The binder, an antibody Fv, covers a patch of helices and adjoining loops on a helix-turn-helix transcriptional regulator from a Chloroflexota bacterium. Leucines give this surface a hydrophobic centre, bordered by charged and polar side chains.

Target: MKTGSSAPRVWLNPVAVWELLDRLDISQNQLARLAGISPGHLSLLMNGKRSPAPGVRRRLMKALGVDDFHVLFVMERPAAADWSAETTTTPKRKKGDTQGHSE

Starting design: VH: EVQLVQSGAEVKKPGASVKVSCKASGYISKLSILYWVRQAPGQGLEWIGEIFRPVLITNFNEKFKSRATLTVDTSTSTAYLELSSLRSEDTAVYYCARISGDIYWGQGTLVTVSS VL: DIQMTQSPSSLSASVGDRVTITCKASQNKDSTLAWFQQKPGKAPKGLIRSKTTLYSGVPSRFSGSGSGTDFTLTISSLQPEDFATYYCQQRGNTSLTFGQGTKVEIK

Predicted complex (target, then binder):
């Protein structure tokens, strides 16, 4: 099939979360309660062992009063080789689809 | 710098309610905790409850849970504590505090409950 | 509910003394601990949060330490403005508890 699974993964930035917990002087478990997720679930997110689903991301943003996605989350970059390969900023049509444009 | 200014002293009869306000001035972080503490004459500090902004989730000392209501009005930067079914042992100075990096305290509001 | 016990309940000290106040929690829960100073007729003032971190503007002669259920506030060299009542506070998951206070008086 196609590489639908090739979409970048989203990860929680634990440093940003720690800064916000420090501002409130609350624990990670207390944040889990405010965000309506289990302490175990939040621990997996903080340790980079699980990617937060869209609903979980919205709850964390709401709980922490964050309107900017990039304050709390990091998108996984494509592998470095993709840049050097230069292939497929994929625009569009096929063969001649080329796409088509040159620099 | 944030300043918290509370409403003035109140005298109430047993069975009444009181609503104490706590207005913040200066820049106010969207993410904060507002909590309320009281101090009876000659006694220590007693936590009443708190409200988390912006989610507006509350926690209460079980002692007050059935009688206390905490609200915020973001348009006026004012938090409120309402305490109902007052008794003489509710006579105290009521303080608000705001946590967001630092902690800021209001000046206190004396509530006197007497027959 | 977590209970906080401070000791001593009061002490007398001279300017320049090292003062130590302890606070014991009834349980070791996933929680944070703070220290406050209060002078008569005034609102409390934050000294320490997260067990060891000084609030902004608090002199470095104040320090916090401890772990588990035992916590300590230390004033390394007592100054005239430090005569006050000191409270510890522990934040649990859904609750917040103050110790009963320690009054530091001038000898």
């Amino acid at each position: 099939m196609k590489t639908g699974s090739s979409a970048p993964r989203v990860w929680l930035n634990p440093v940003a979360v720690w800064e916000l917990l420090d501002r409130l002087d609350i624990s990670q478990n207390q944040l889990a309660r405010l965000a309506g997720i289990s302490p175990g679930h939040l621990s997996l997110l903080m340790n980079g062992k699980r990617s937060p689903a869209p609903g979980v991301r919205r709850r964390l943003m709401k709980a922490l009063g964050v309107d900017d996605f990039h304050v709390l989350f990091v998108m996984e970059r494509p592998a470095a080789a993709d840049w050097s390969a230069e292939t497929t900023t994929t625009p569009k049509r096929k063969k001649g689809d080329t796409q088509g444009h040159s620099e | 710098e944030v300043q918290l200014v509370q409403s003035g002293a109140e005298v109430k009869k047993p069975g009444a309610s009181v609503k104490v306000s706590c207005k913040a001035s200066g820049y106010i972080s969207k993410l904060s905790i507002l909590y309320w503490v009281r101090q009876a004459p000659g006694q220590g500090l007693e936590w009443i409850g708190e409200i988390f902004r912006p989610v507006l989730i509350t926690n209460f000392n079980e002692k007050f849970k059935s009688r206390a209501t905490l609200t915020v009005d973001t348009s006026t930067s004012t938090a409120y504590l309402e305490l109902s079914s007052l008794r003489s042992e509710d006579t105290a100075v009521y303080y608000c505090a705001r946590i967001s990096g630092d902690i800021y305290w209001g000046q206190g509001t004396l509530v006197t409950v007497s027959s | 509910d977590i209970q906080m016990t401070q000791s001593p309940s009061s002490l007398s000290a001279s300017v320049g003394d090292r003062v130590t106040i302890t606070c014991k929690a009834s349980q070791n829960k996933d929680s944070t601990l703070a220290w406050f100073q209060q002078k008569p007729g005034k609102a409390p003032k934050g000294l320490i949060r997260s067990k060891t971190t000084l609030y902004s503007g608090v002199p470095s002669r104040f320090s916090g330490s401890g772990s588990g259920t035992d916590f300590t506030l230390t004033i390394s060299s007592l100054q005239p403005e430090d005569f006050a009542t000191y409270y510890c506070q522990q934040r649990g998951n859904t609750s917040l508890t103050f110790g009963q206070g320690t009054k530091v008086e001038i000898k």

Binder residues are marked VH or VL and numbered sequentially along each chain. All structures and effects described here come from computational prediction, with no measurement of binding.

At the start, VH lies against target Leu20, Leu24, Leu34 and the stretch from Lys62 to Gly65. VL meets the more polar side, including target Asp22, Asp25, Gln30 and Arg33. Each design is built from the working design, the best so far, and compared with it.

## Design 1: VL L33G

VL Leu33, in CDR-L1, has no stable contact with the target. With L33G, predicted binding is stronger, and this becomes the working design. Glycine makes no stable contact either, so any benefit is presumably indirect, perhaps through the way the loop settles.

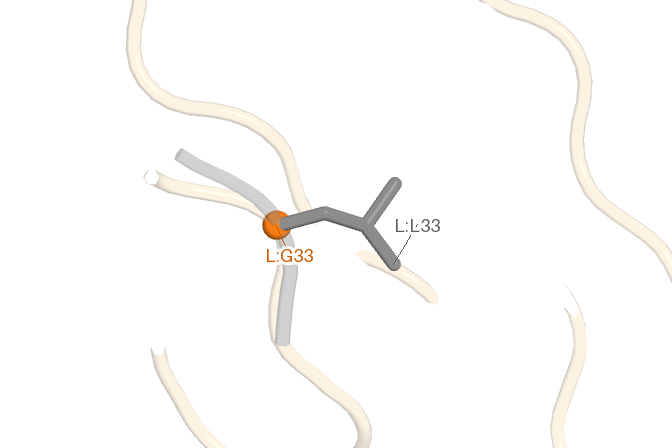
VL L33G, with no target residue near enough to draw; close-ups show the old side chain in gray, the new in orange and target residues in blue. In every panel, a dashed line is a polar contact in that particular model; the text counts only contacts that most of the models share.

## Design 2: VH I99L

VH Ile99, in CDR-H3, rests against target Leu24. I99L leaves predicted binding essentially unchanged and is not retained. Leucine touches the same residue, as might be expected of an equally large hydrophobic side chain.

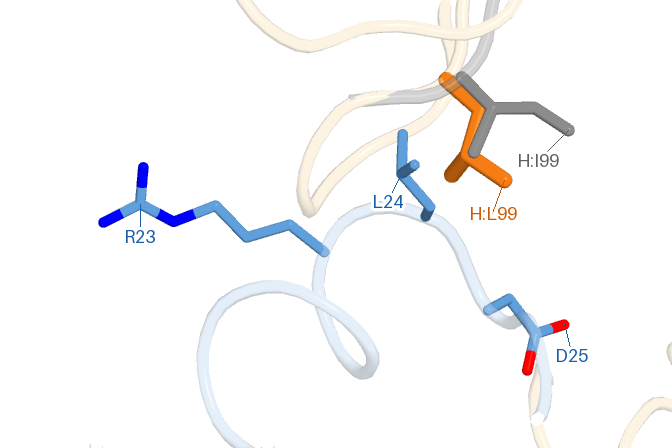
VH I99L with target Arg23, Leu24 and Asp25.

## Design 3: VH P54Y

VH Pro54, in CDR-H2, lies against target Gly65, just past the end of a helix. P54Y makes predicted binding much weaker and is discarded. The model cannot place this binder reliably. An aromatic ring may be too bulky so close to the target backbone.

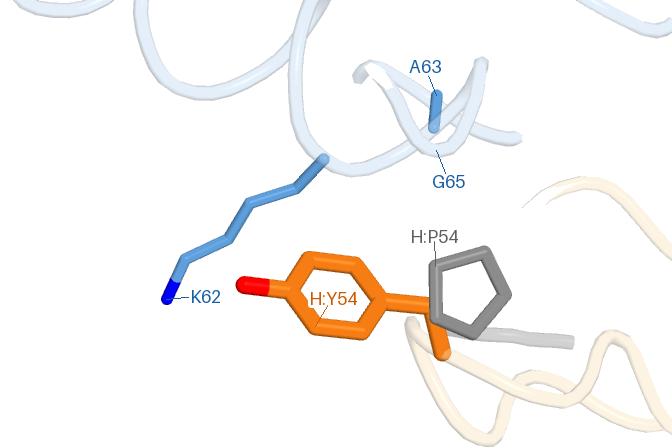
VH P54Y with target Lys62, Ala63 and Gly65.

## Design 4: VL N93D

VL Asn93, in CDR-L3, only grazes target Asn29, Gln30 and Arg33. Predicted binding is stronger with N93D, which joins the working design. The aspartate still just brushes Gln30 and Arg33. Elsewhere, VL Asp30 gains a hydrogen bond to target Ser27, while VH Asn59 loses its bond to Arg33. A negative charge near that arginine may help, although no salt bridge appears.

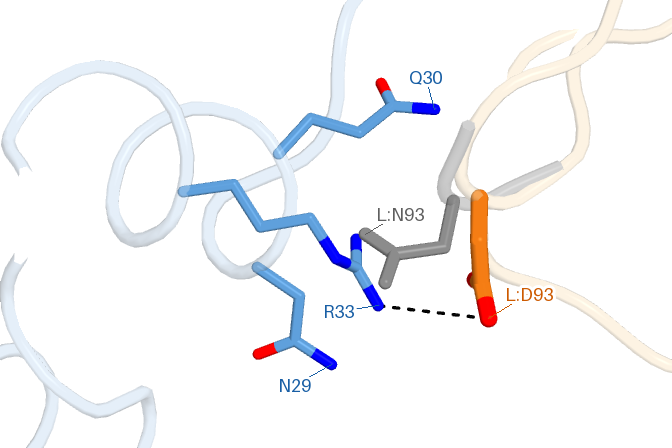
VL N93D with target Asn29, Gln30 and Arg33.

## Design 5: VH S100D

VH Ser100, in CDR-H3, makes marginal contact with target Arg23. S100D gives weaker predicted binding and is dropped. Despite its complementary charge, aspartate engages the arginine no more closely than serine does. The contacts offer no clear reason for the loss.

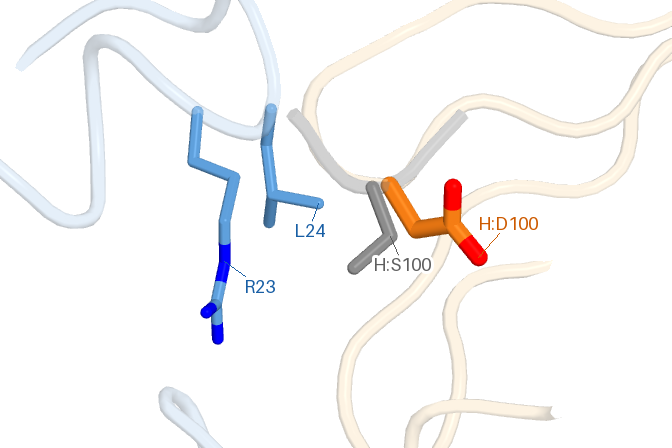
VH S100D with target Arg23 and Leu24.

## Design 6: VH S100L

S100L replaces the same serine, at the fringe of target Arg23, with a hydrophobic residue. Predicted binding is weaker, so serine stays. Leucine packs against target Arg23 and Leu24, but VH Leu31 loses target Leu20 and VL Asp30 loses its bond to target Ser27. The added bulk may displace more useful contacts.

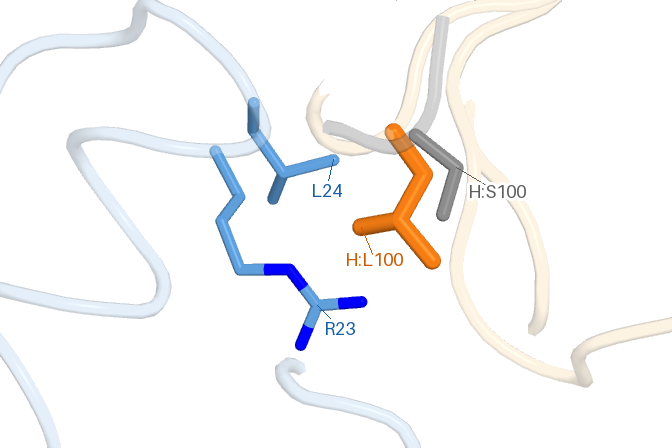
VH S100L with target Arg23 and Leu24.

## Design 7: VH P54S

P54S places a small polar residue where VH Pro54 meets target Gly65. The result is stronger predicted binding and a new working design. Serine hydrogen-bonds to the backbone of target Ala63. VH Leu31 trades target Leu64 for Arg23, VL Thr32 reaches target Ser27, and VL Arg91 bonds to the backbone of target Asp25. Helix ends expose backbone groups, which serine can probably satisfy without the crowding expected of tyrosine.

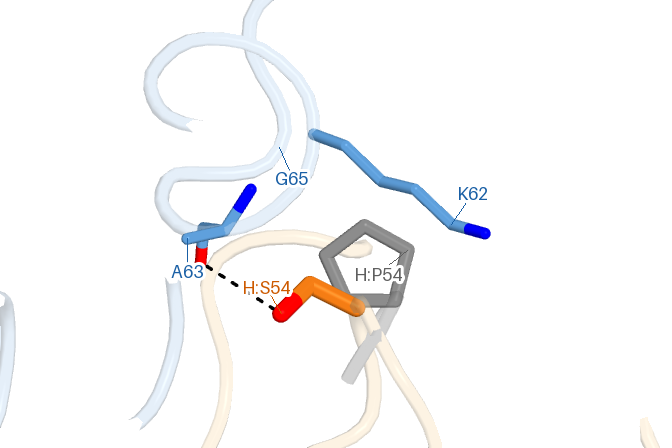
VH P54S with target Lys62, Ala63 and Gly65.

## Design 8: VL R91Q

VL Arg91, in CDR-L3, hydrogen-bonds to the backbone of target Asp25 and leans on Ile26. With R91Q, predicted binding is far weaker, and arginine is kept. No dependable complex emerges. Glutamine, shorter and uncharged, probably cannot serve both contacts on this target loop.

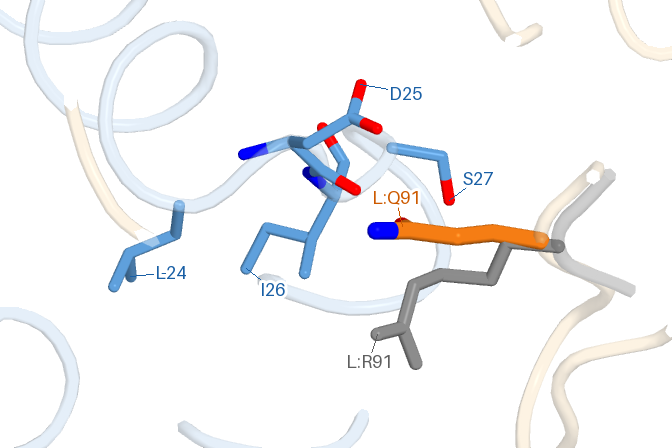
VL R91Q, overlaid on the earlier design's pose, with target Leu24, Asp25, Ile26 and Ser27.

## Design 9: VH L31N/VL S50N

VH Leu31, in CDR-H1, packs against target Leu20, Arg23 and Leu24. VL Ser50, in CDR-L2, hydrogen-bonds to target Asp22 and Asp25. The pair L31N/S50N yields weaker predicted binding and is set aside. VH Asn31 keeps Leu24 and bonds to Arg23 and the backbone of target Leu64, but loses Leu20. VL Asn50 retains only its backbone bond to Asp25. New hydrogen bonds apparently fail to offset these losses, though neither substitution can be blamed alone.

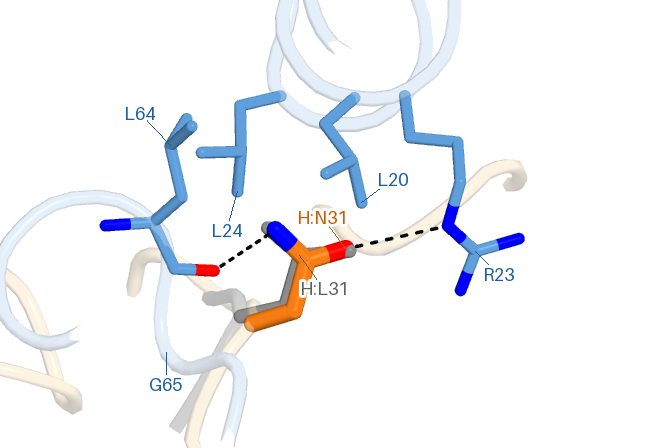
VH L31N with target Leu20, Arg23, Leu24, Leu64 and Gly65.

## Design 10: VH N59L/I99L

VH Asn59, in CDR-H2, skims target Gln30, while VH Ile99 contacts target Leu24. Predicted binding is weaker for N59L/I99L, and neither substitution is adopted. Both leucines repeat the old contacts, and VL Thr32 gives up target Ser27 while bonding to Asp25. A hydrophobic group may be poorly suited beside Gln30, but this design cannot separate the two effects.

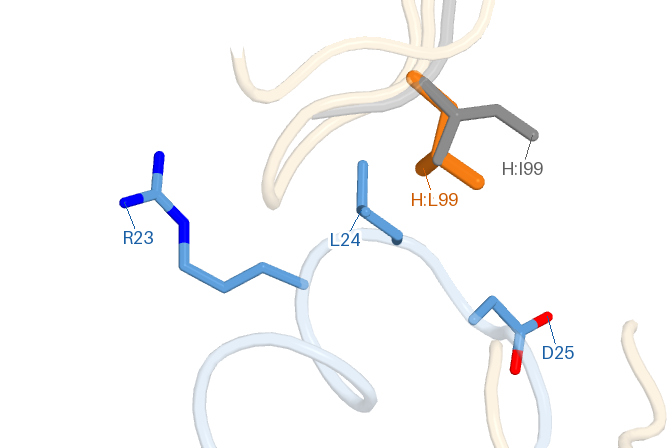
VH I99L with target Arg23, Leu24 and Asp25.

## Design 11: VL G92N

VL Gly92, in CDR-L3, now has only glancing contact with target Gln30. G92N makes little difference to predicted binding, so glycine remains. Asparagine stays just as peripheral. Hydrogen bonds appear elsewhere, to target Arg23, Ser27 and Asn29, while packing on Asp25, Ile26 and Ser27 is reduced. These shifts may cancel.

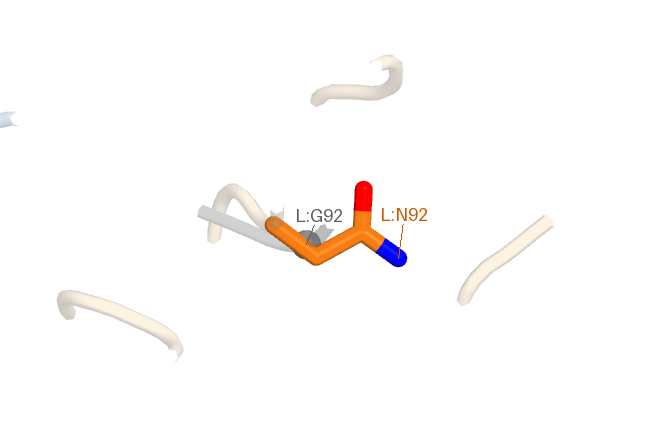
VL G92N, with no target residue within drawing range.

## Design 12: VH V55P

VH Val55, in CDR-H2, sits against target Lys62. Much weaker predicted binding follows V55P, which is not carried forward. The binder's position becomes uncertain. Proline restricts the backbone and may distort the loop that presents VH Ser54 to the helix end.

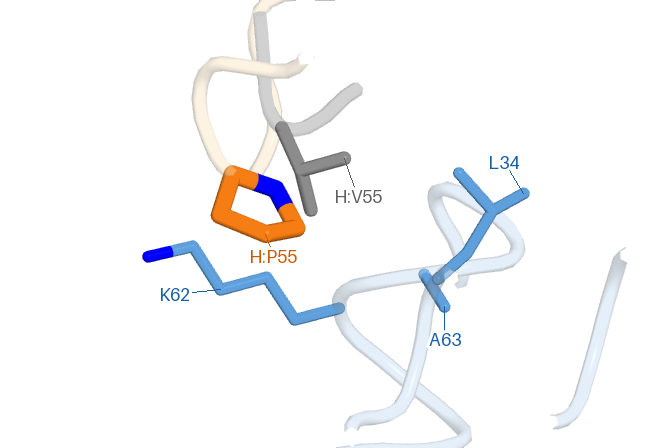
VH V55P, overlaid on the earlier design's pose, with target Leu34, Lys62 and Ala63.

## Design 13: VH L31A

L31A shortens VH Leu31, which spans target Leu20, Arg23 and Leu24. Predicted binding becomes far weaker, and leucine stays. Alanine merely brushes target Leu24, Leu64 and Gly65. It probably leaves the hydrophobic centre unfilled, and a new bond from VH Ser54 to the backbone of target Lys62 does not compensate.

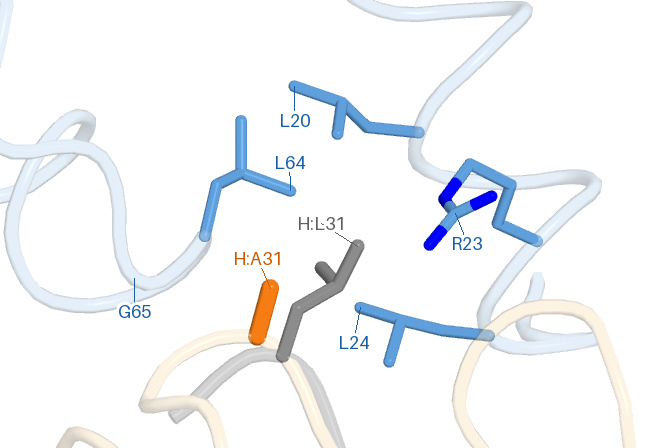
VH L31A with target Leu20, Arg23, Leu24, Leu64 and Gly65.

## Design 14: VL T94E

VL Thr94, in CDR-L3, lies against target Arg33. Predicted binding holds about level with T94E, and the working design is unchanged. Glutamate keeps the packing and adds a salt bridge to Arg33. The ion pair may only repay the cost of removing water from the charges.

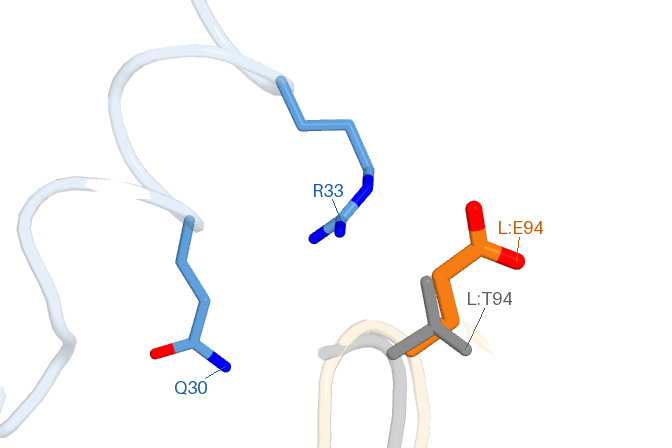
VL T94E with target Gln30 and Arg33.

## Design 15: VH I99L

I99L again replaces VH Ile99 beside target Leu24, now with VL Asp93 and VH Ser54 present. Predicted binding is stronger, and the substitution is adopted. Leucine still packs on Leu24, and VH Leu31 regains target Leu64. That contact was intact at Design 2, which may explain why the same substitution offered nothing then. The result also implicates N59L in the loss in Design 10.

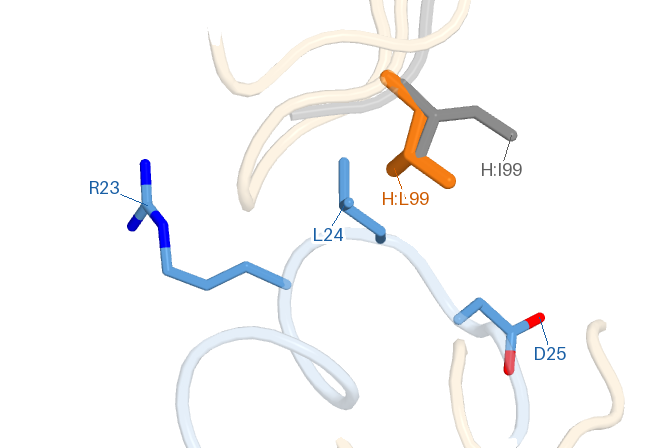
VH I99L with target Arg23, Leu24 and Asp25.

## Design 16: VH I28T/L99K

VH Ile28, in CDR-H1, has no lasting target contact, and VH Leu99 touches target Leu24. I28T/L99K produces stronger predicted binding and becomes the working design. Threonine stays out of contact, while lysine packs on target Leu24 and Asp25 and forms a salt bridge with the latter. VH Phe52, Val55 and Asn59 gain contacts with target Leu24, Leu34 and Gln30, respectively, while some contacts with Asp22, Ile26 and Gly65 lapse. Lysine's hydrocarbon stem and charged tip plausibly suit this boundary, but its contribution is not isolated from I28T.

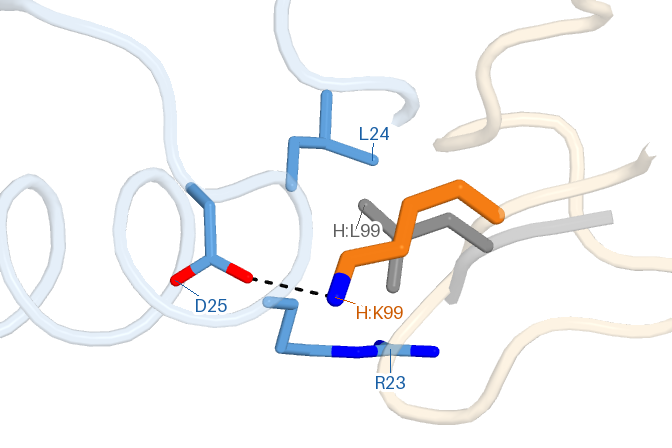
VH L99K with target Arg23, Leu24 and Asp25.

## Design 17: VH L31I

VH Leu31 now contacts target Leu20, Arg23, Leu24 and Leu64. Under L31I, predicted binding is much weaker, so leucine is retained. Isoleucine keeps Leu24 and Leu64 but misses Leu20 and Arg23. VH Phe52 also loses Leu24, and VL Arg49 loses its salt bridge to target Asp25. Isoleucine branches nearer the backbone, so shape seems to matter here as well as hydrophobicity.

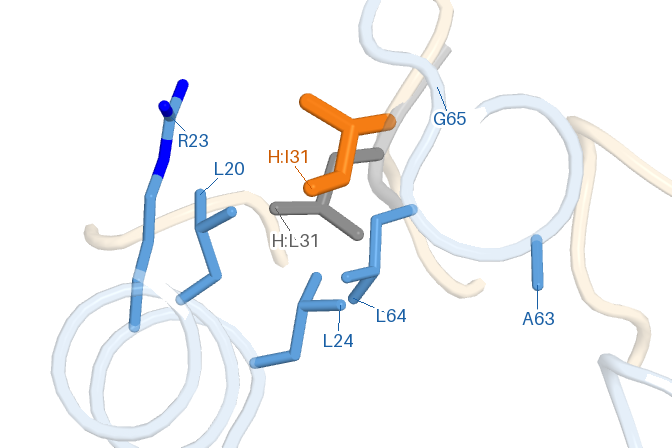
VH L31I with target Leu20, Arg23, Leu24, Ala63, Leu64 and Gly65.

## What the predictions favor

Design 16 is the best overall, with a confidently modelled interface and far stronger predicted binding than the start. It carries VH I28T/P54S/I99K and VL L33G/N93D.

Final design: VH: EVQLVQSGAEVKKPGASVKVSCKASGYTSKLSILYWVRQAPGQGLEWIGEIFRSVLITNFNEKFKSRATLTVDTSTSTAYLELSSLRSEDTAVYYCARKSGDIYWGQGTLVTVSS VL: DIQMTQSPSSLSASVGDRVTITCKASQNKDSTGAWFQQKPGKAPKGLIRSKTTLYSGVPSRFSGSGSGTDFTLTISSLQPEDFATYYCQQRGDTSLTFGQGTKVEIK

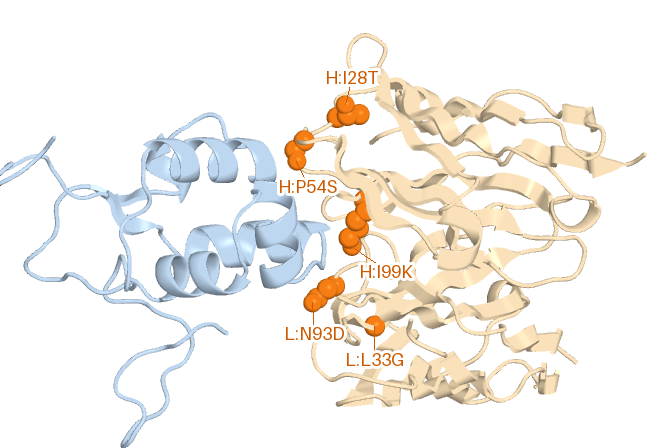
The final complex, with the target pale blue, the binder pale orange and side chains that differ from the start as orange spheres.

The predictions favor hydrophobic cover for the target's leucines. Leucine at VH 31 reaches target Leu20, Leu24 and Leu64, supported by VH Ile33 and Phe52 on Leu24 and VH Phe52, Val55 and Ile57 on Leu34. The helix end at target Ala63 suits a small hydrogen-bonding residue at VH 54.

Around this centre, the preferred design places long, positive side chains along target Asp22 to Ile26: VH Lys99, VL Arg91 and the framework residue VL Arg49. Short polar residues complete the rim, with VH Ser100 at target Arg23, VL Ser50 at Asp25, VH Asn59 at Gln30, and VL Asp93 at Ser27 and Asn29.

The models argue against alanine or isoleucine at VH 31, tyrosine at VH 54, proline at VH 55, aspartate or leucine at VH 100, glutamine at VL 91 and probably leucine at VH 59. An added salt bridge or hydrogen bond does not ensure stronger predicted binding, particularly when it comes at the expense of packing on the leucines.